# A helical minibinder against a bacterial lyase family protein

The starting design, an 84-residue minibinder, lays two helices across the strands and loops of a dimethylsulfonioproprionate lyase family protein from the Acinetobacter calcoaceticus/baumannii complex.

Target sequence: MTESNINNLFSGFEKIDFNFQFAHDGNAKIYNYRKWNASSLSYFNFIDFVILPPNSSIGYHCHSEFDEEVYVIISGKGIMKVNNYEFEVKTGDVIVNPPNNCHGLTNKSSEEIKLVVLDACDRRLNKNVKK

Starting binder: MEELEEIIKEDIEIIRSVIELIRAIYEEFPGVNKEKVKKLISIVKKGAKPVLEIAEENLENPVIRSQRKDLEDLIQSLDNLEKQ

A model of the two together, with the target as the first chain:
């Protein structure tokens, strides 16, 4: 197994100059790095690299009917809330958060959570829905 | 048109990075829920198609013509991953 192909995503976390910030009124600051910013002509909003320290969270928040988010848990475990349902998530889980949903992620463990968030929003369809 | 070339370039880079992410998921997490990964692939394909459409509207520009070809190859890669 070559480390360059499998570890680009994971080893890249160690080299990132993260911003230490609150996310969606979470209970403690997290480490976030946004690789892309949305353009008005694309469906893609961003890809975020995220580290949640122990006892931190991405706060519960709601997305519009055009936003979809995918969380990929790279390492660690936590508690995901989607609408009214809580469930455990762990390393290797892929969580698809459909549009018009609310969600958050809480780390109640003693280890960090590392994850990637892909956010997609079809702003072109939103502008052209009534044509 | 230089602005449009840059926008398409950035979208191509995003799609490539997501393809690399998907490959890493399969390689690192062989027990992953494949239906969830297929949904991720579907989201990325849905996001890529409007970019391809914009490129197809601007083929008189040779840079964008090349970018359209790159986008088609990326979508084919996503299709191949989805069948895995």
């Amino acid at each position: 197994m070559t480390e360059s192909n499998i570890n680009n995503l994971f080893s890249g976390f160690e080299k990132i100059d993260f911003n230490f910030q609150f996310a969606h009124d979470g209970n403690a600051k997290i480490y976030n790095y946004r690789k892309w910013n949305a353009s008005s002509l694309s469906y893609f909003n961003f890809i975020d690299f995220v580290i949640l320290p122990p006892n931190s969270s991405i706060g519960y928040h709601c997305h519009s009917e055009f936003d979809e988010e995918v969380y990929v848990i790279i390492s660690g475990k936590g508690i995901m809330k989607v609408n009214n349902y809580e469930f455990e998530v762990k390393t290797g889980d892929v969580i698809v958060n459909p549009p018009n949903n609310c969600h958050g992620l809480t780390n109640k463990s003693s280890e960090e959570i590392k994850l990637v968030v892909l956010d997609a929003c079809d702003r072109r369809l939103n502008k052209n829905v009534k044509k | 048109m230089e602005e449009l070339e840059e926008i398409i370039k950035e979208d191509i880079e995003i799609i490539r990075s997501v393809i690399e992410l998907i490959r890493a998921i399969y390689e690192e997490f062989p027990g992953v829920n494949k239906e969830k990964v297929k949904k991720l692939i579907s989201i990325v394909k849905k996001g890529a198609k409007p970019v391809l459409e914009i490129a197809e509207e601007n083929l008189e520009n040779p840079v964008i013509r090349s970018q359209r070809k790159d986008l088609e190859d990326l979508i084919q890669s996503l299709d191949n991953l989805e069948k895995q």

Helix 1 runs from the target's Ser39–Phe44 loop toward target Ile6. Helix 2 returns over target Val94, Val70 and Val96, and its Lys46 forms a salt bridge with target Glu68. All structures and outcomes here are computed predictions, not laboratory measurements.

## Along both helices

The first mutant combines Val37Gly, Ile43Asn and Ile54Tyr, where the old side chains graze target Val94 and rest on Glu68 and Leu41, respectively. It scores below the start. Gly37 loses contact, Asn43 moves to target Tyr43, and Tyr54 stays on target Leu41. Lost hydrophobic surface and a less stable helix may both contribute.

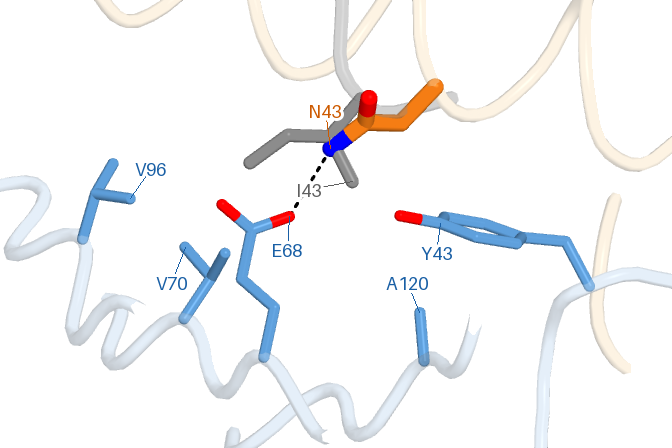
Ile43Asn near target Tyr43 and Glu68, with the old side chain gray, the new one orange and target residues blue. In every panel, a dashed line is a polar contact in that particular model; the discussion ignores those that don't recur across predictions.

Asp11Glu lengthens an acid that hydrogen-bonds to target Ser42. Predicted binding is essentially unchanged, so Asp11 stays. Glutamate keeps the bond, suggesting room for either length.

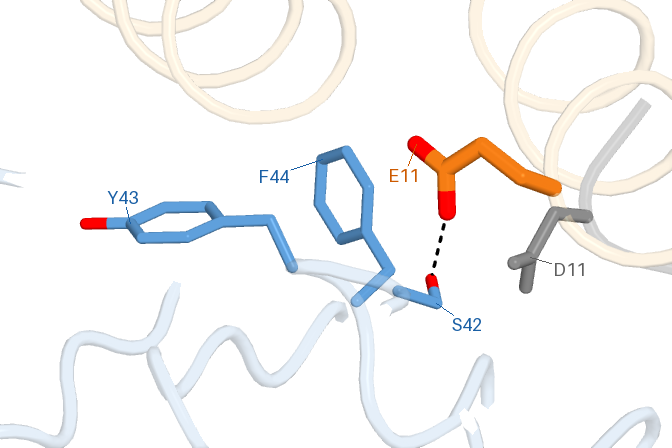
Asp11Glu beside target Ser42, Tyr43 and Phe44.

Leu4Val, Leu21Asn and Val37Phe come together. Leu21 lies against target Leu9 and Val116, while Leu4 and Val37 only brush target Leu41 and Val94. The mutant is predicted to bind worse. The binder shifts and Phe37 settles on target Val94, but Val4 loses contact and Asn21 only skims its neighbors, plausibly because an amide suits this greasy patch poorly.

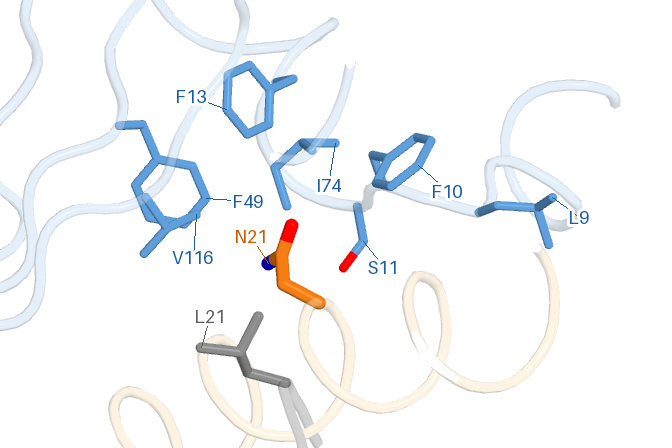
Leu21Asn among target Leu9, Phe10 and Val116.

Ser17Ala and Pro50Tyr replace residues that scarcely reach target Lys35 and Arg124. The pair scores above the start and is carried forward. In a shifted pose, Ala17 meets target Ile6, and Tyr50 lies against target Tyr43 and Arg124. The ring adds contact surface, and both mutations may favor helix formation.

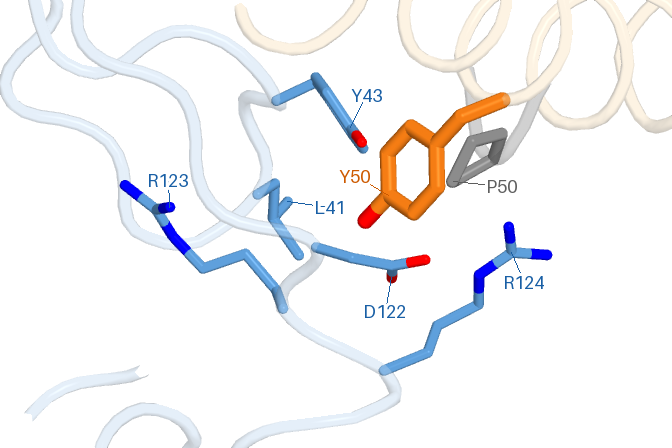
Pro50Tyr near target Tyr43, Asp122 and Arg124.

## The strand surface and the Phe44 loop

Leu40Phe enlarges a side chain resting on target Val70 and Val94. It is predicted to stabilize the complex and joins the best design so far. The ring keeps those partners and adds target Val72 and Leu118, apparently filling the hydrophobic surface more completely.

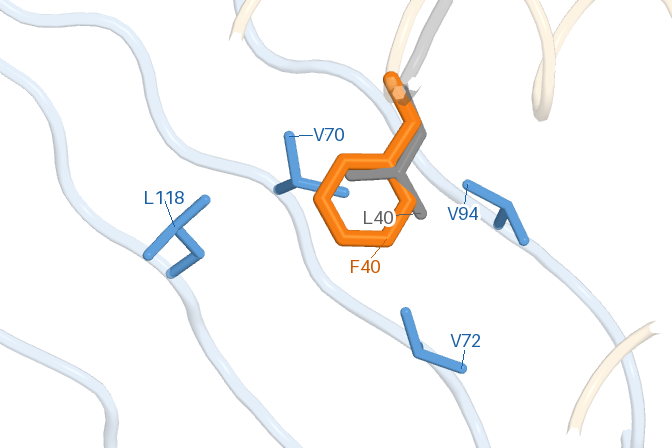
Leu40Phe over target Val70, Val72, Val94 and Leu118.

Ile15Gln puts an amide where isoleucine meets target Phe44. This scores below the best design so far. Gln15 still reaches the ring, but is probably a poorer partner for its nonpolar surface.

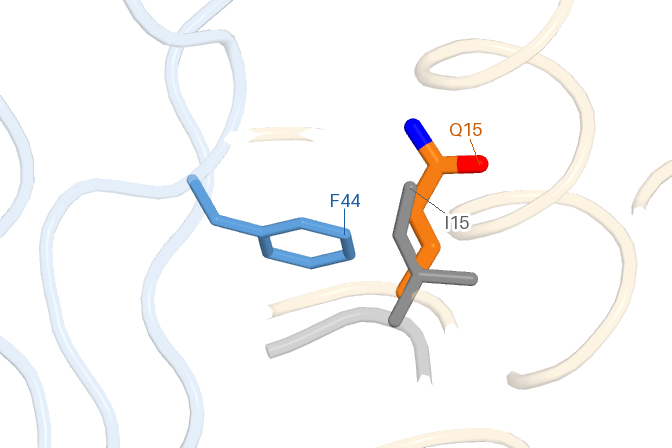
Ile15Gln beside target Phe44.

Gly47Glu adds a side chain where the binder just grazes target Tyr43 and Phe44. Predicted binding is far worse. Glu47 hydrogen-bonds to their backbone and to target Ser42, but binder Asp11 loses its bond to the target Tyr43 backbone. Crowding a second acid onto this loop may cost more than the new bonds repay.

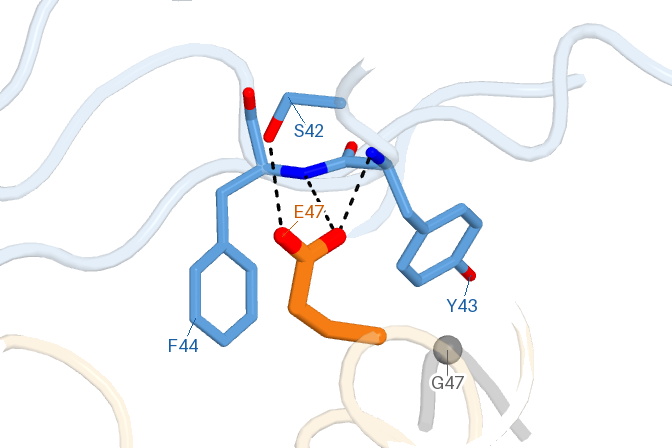
Gly47Glu at target Ser42, Tyr43 and Phe44.

The next mutant carries Ile14Leu, Phe29His and Lys36Ala. Ile14 touches target Phe44 and Phe46; Phe29 touches target Ile74, Thr91 and Gly92; and Lys36 touches target Val94. It is predicted to bind better, and all three mutations are kept. Leu14 nestles among target Trp36, Phe44 and Ile47, His29 gives up target Ile74, and Ala36 retains its partner. Leucine may fit better, but the credit cannot be separated.

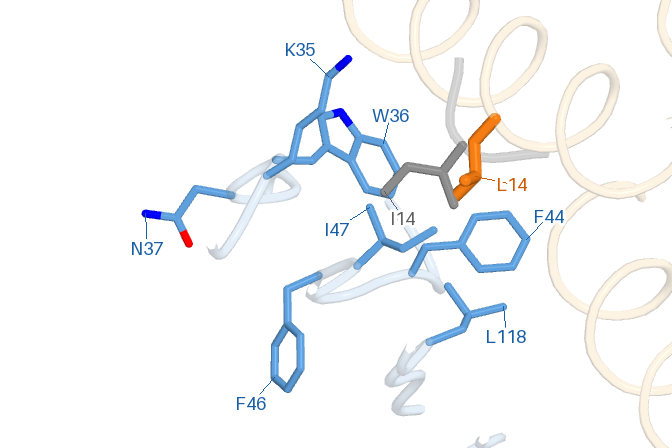
Ile14Leu among target Trp36, Phe44 and Ile47.

Leu14Met and Phe40Leu alter that leucine and the ring covering target Val70, Val72 and Val94. Together they score far below the best design so far. Met14 keeps the same partners, but Leu40 misses target Val72, and binder Tyr50 loses the hydrogen bonds it has acquired to target Asp122 and Arg124. Both losses could matter.

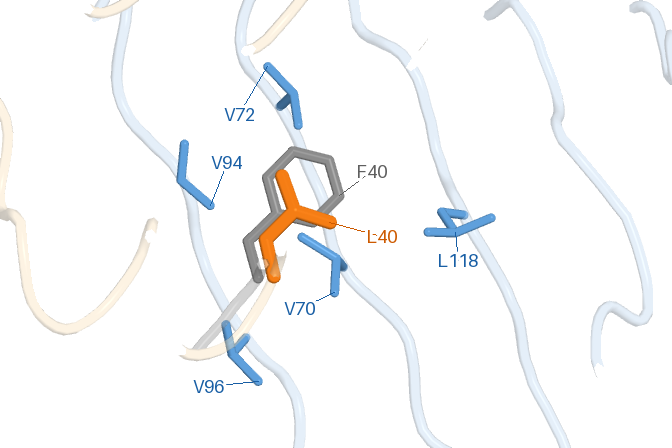
Phe40Leu over target Val70, Val72 and Val94.

Leu14Met alone changes only the contact with target Trp36, Phe44 and Ile47. It is predicted to destabilize the complex, though less severely. Met14 here loses target Trp36, and its flexible chain may fit less snugly. The comparison suggests that Phe40Leu adds its own penalty.

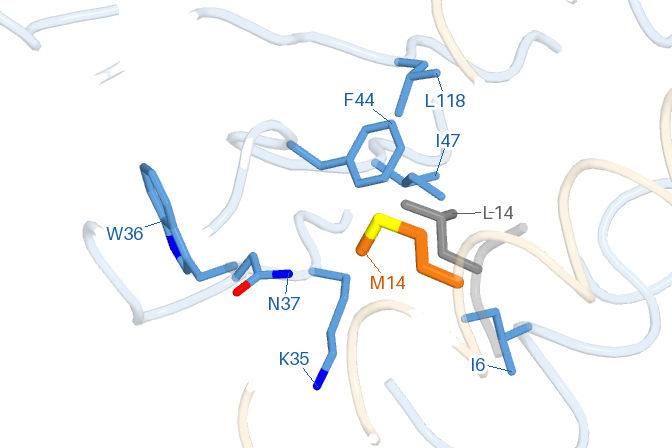
Leu14Met near target Trp36, Phe44 and Ile47.

## Around target Glu68

Glu20His and Glu28Met, at positions without steady target contact, accompany Ile43Ser, where isoleucine leans on target Glu68. The mutant is predicted to bind far worse. His20 and Met28 remain unengaged. Ser43 hydrogen-bonds to target Glu68, but binder Lys46 loses its salt bridge there, possibly a poor exchange.

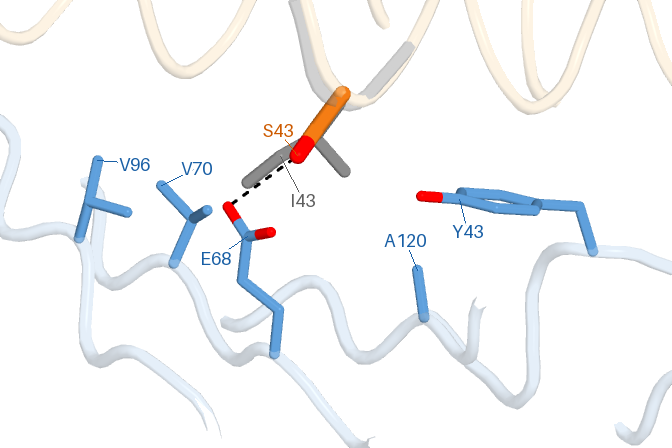
Ile43Ser near target Tyr43, Glu68 and Val96.

Glu20Ile, Phe40Leu and Lys46Ile replace an unengaged acid, the ring on the target valines, and the lysine contacting target Tyr43 and Glu68. The combination scores below the best design so far. Ile20 finds no partner, Leu40 again misses target Val72, and Ile46 keeps target Tyr43 but cannot form the salt bridge. Either loss might account for the drop.

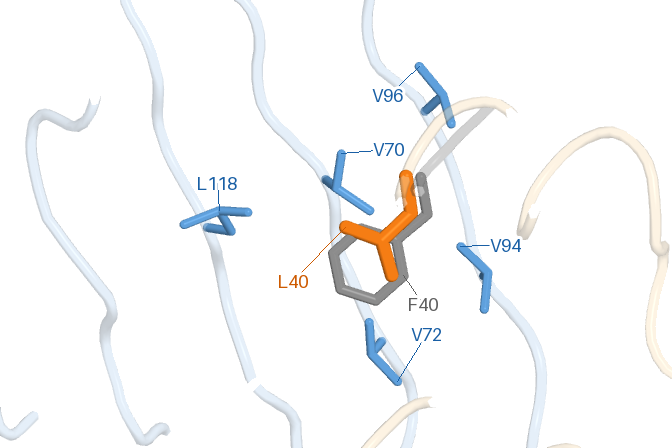
Phe40Leu against target Val70, Val72 and Val94.

## The hydrophobic patch and its bordering loops

Leu21Ile reshapes a side chain now touching target Phe10 and Val72, while Glu28Asp shortens an unengaged acid. Predicted binding worsens. Asp28 gains hydrogen bonds to target Asn5, but Ile21 trades its partners for target Leu9. Branching nearer the backbone may suit this site less well.

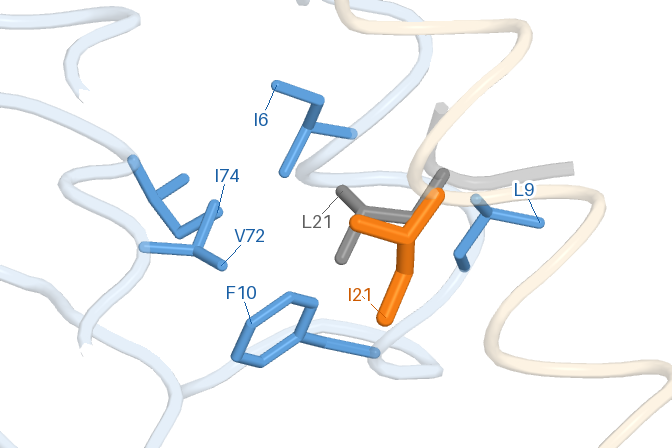
Leu21Ile among target Leu9, Phe10 and Val72.

Phe40Arg introduces a charge where the ring covers target Val70, Val72 and Val94. It scores far below the best design so far. No reliable binding arrangement emerges, so new contacts are unknown, but burying a charge among valines is probably costly.

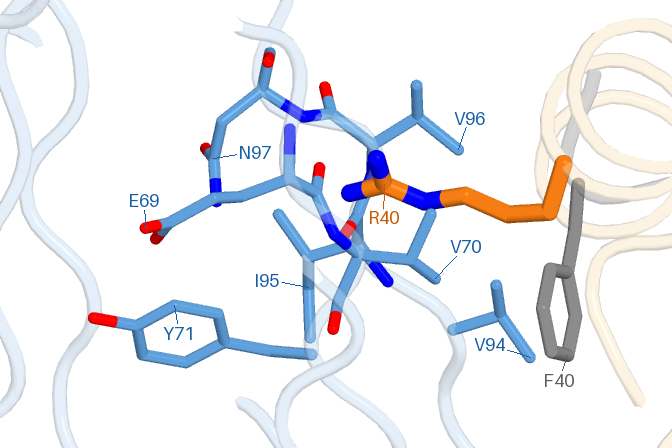
Phe40Arg, laid onto the earlier design's pose, near target Val70, Val94 and Val96.

His29Phe and Tyr50Pro restore starting residues. His29 touches target Thr91 and Gly92, while Tyr50 bridges target Leu41–Tyr43 to Asp122 and Arg124. The reversal is predicted to destabilize the complex. Phe29 keeps histidine's partners, whereas Pro50 merely brushes target Arg124, making the missing tyrosine the likelier cause.

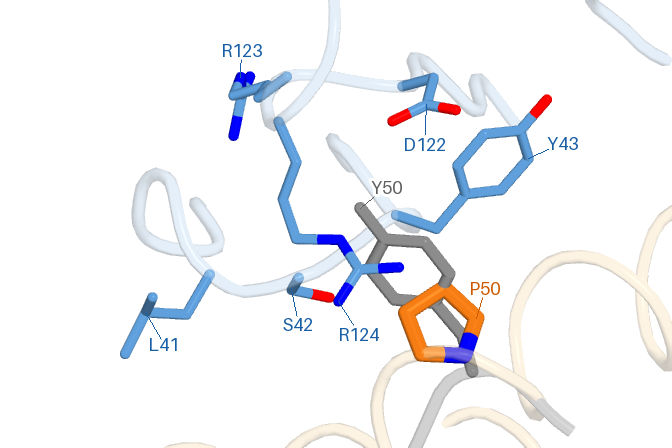
Tyr50Pro near target Tyr43, Asp122 and Arg124.

Leu21Trp enlarges the residue against target Phe10 and Val72, alongside Glu27Asp at a position with no steady contact. This mutant is predicted to bind far worse. Asp27 stays unengaged, and Trp21 rests on target Leu9 instead, perhaps too bulky for leucine's place.

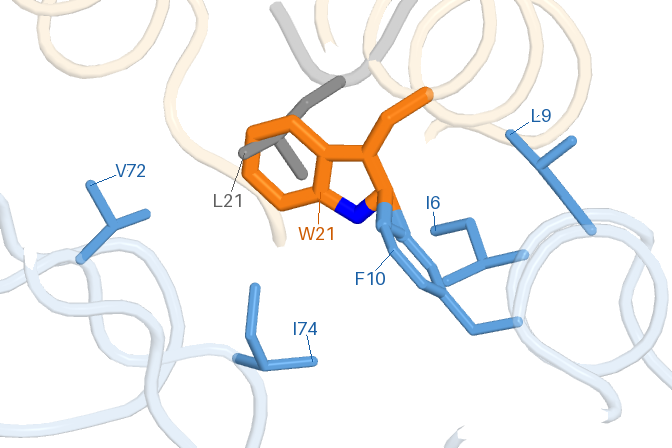
Leu21Trp among target Leu9, Phe10 and Val72.

Ile25Phe expands a residue lightly touching target Val72, Gly92 and Val94. The complex is predicted to be strongly destabilized. Phe25 presses against these and target Phe10, Ile73 and Ile74, but binder Leu21 loses target Phe10 and binder Val37 loses target Val94. The ring seems to displace its neighbors.

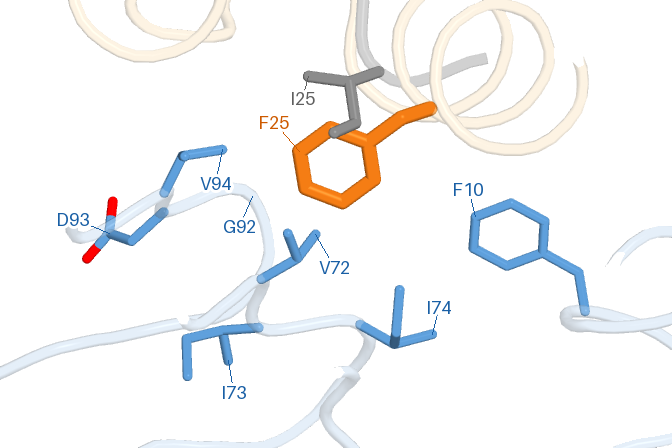
Ile25Phe among target Phe10, Val72, Ile74 and Val94.

## The interface as a whole

The best design overall carries Ile14Leu, Ser17Ala, Phe29His, Lys36Ala, Leu40Phe and Pro50Tyr. It scores far above the start, with a confidently predicted interface.

Final binder: MEELEEIIKEDIELIRAVIELIRAIYEEHPGVNKEAVKKFISIVKKGAKYVLEIAEENLENPVIRSQRKDLEDLIQSLDNLEKQ

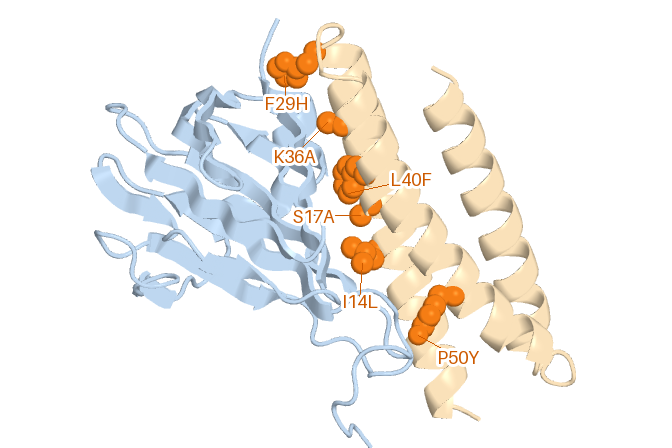
The final complex, with the target pale blue, the binder pale orange and side chains that differ from the start as orange spheres.

The predictions favor a closely fitted hydrophobic center: binder Phe40 on the target's valines, Leu21 against target Phe10 and Val72, and Leu14 and Ile15 around target Phe44. At the rim, they favor Tyr50 bridging the target loops, with either Asp11 or Glu11 bonding to target Ser42. Ile43 and Lys46 beside target Glu68 also look worth keeping, although they, like positions 21 and 50, change only in combined mutants.

The predictions argue against charge at binder positions 40 and 47, an amide at 15 or 21, and large rings at 21 or 25. Extra contacts and hydrogen bonds appear to be a poor bargain when they displace well-fitted ones.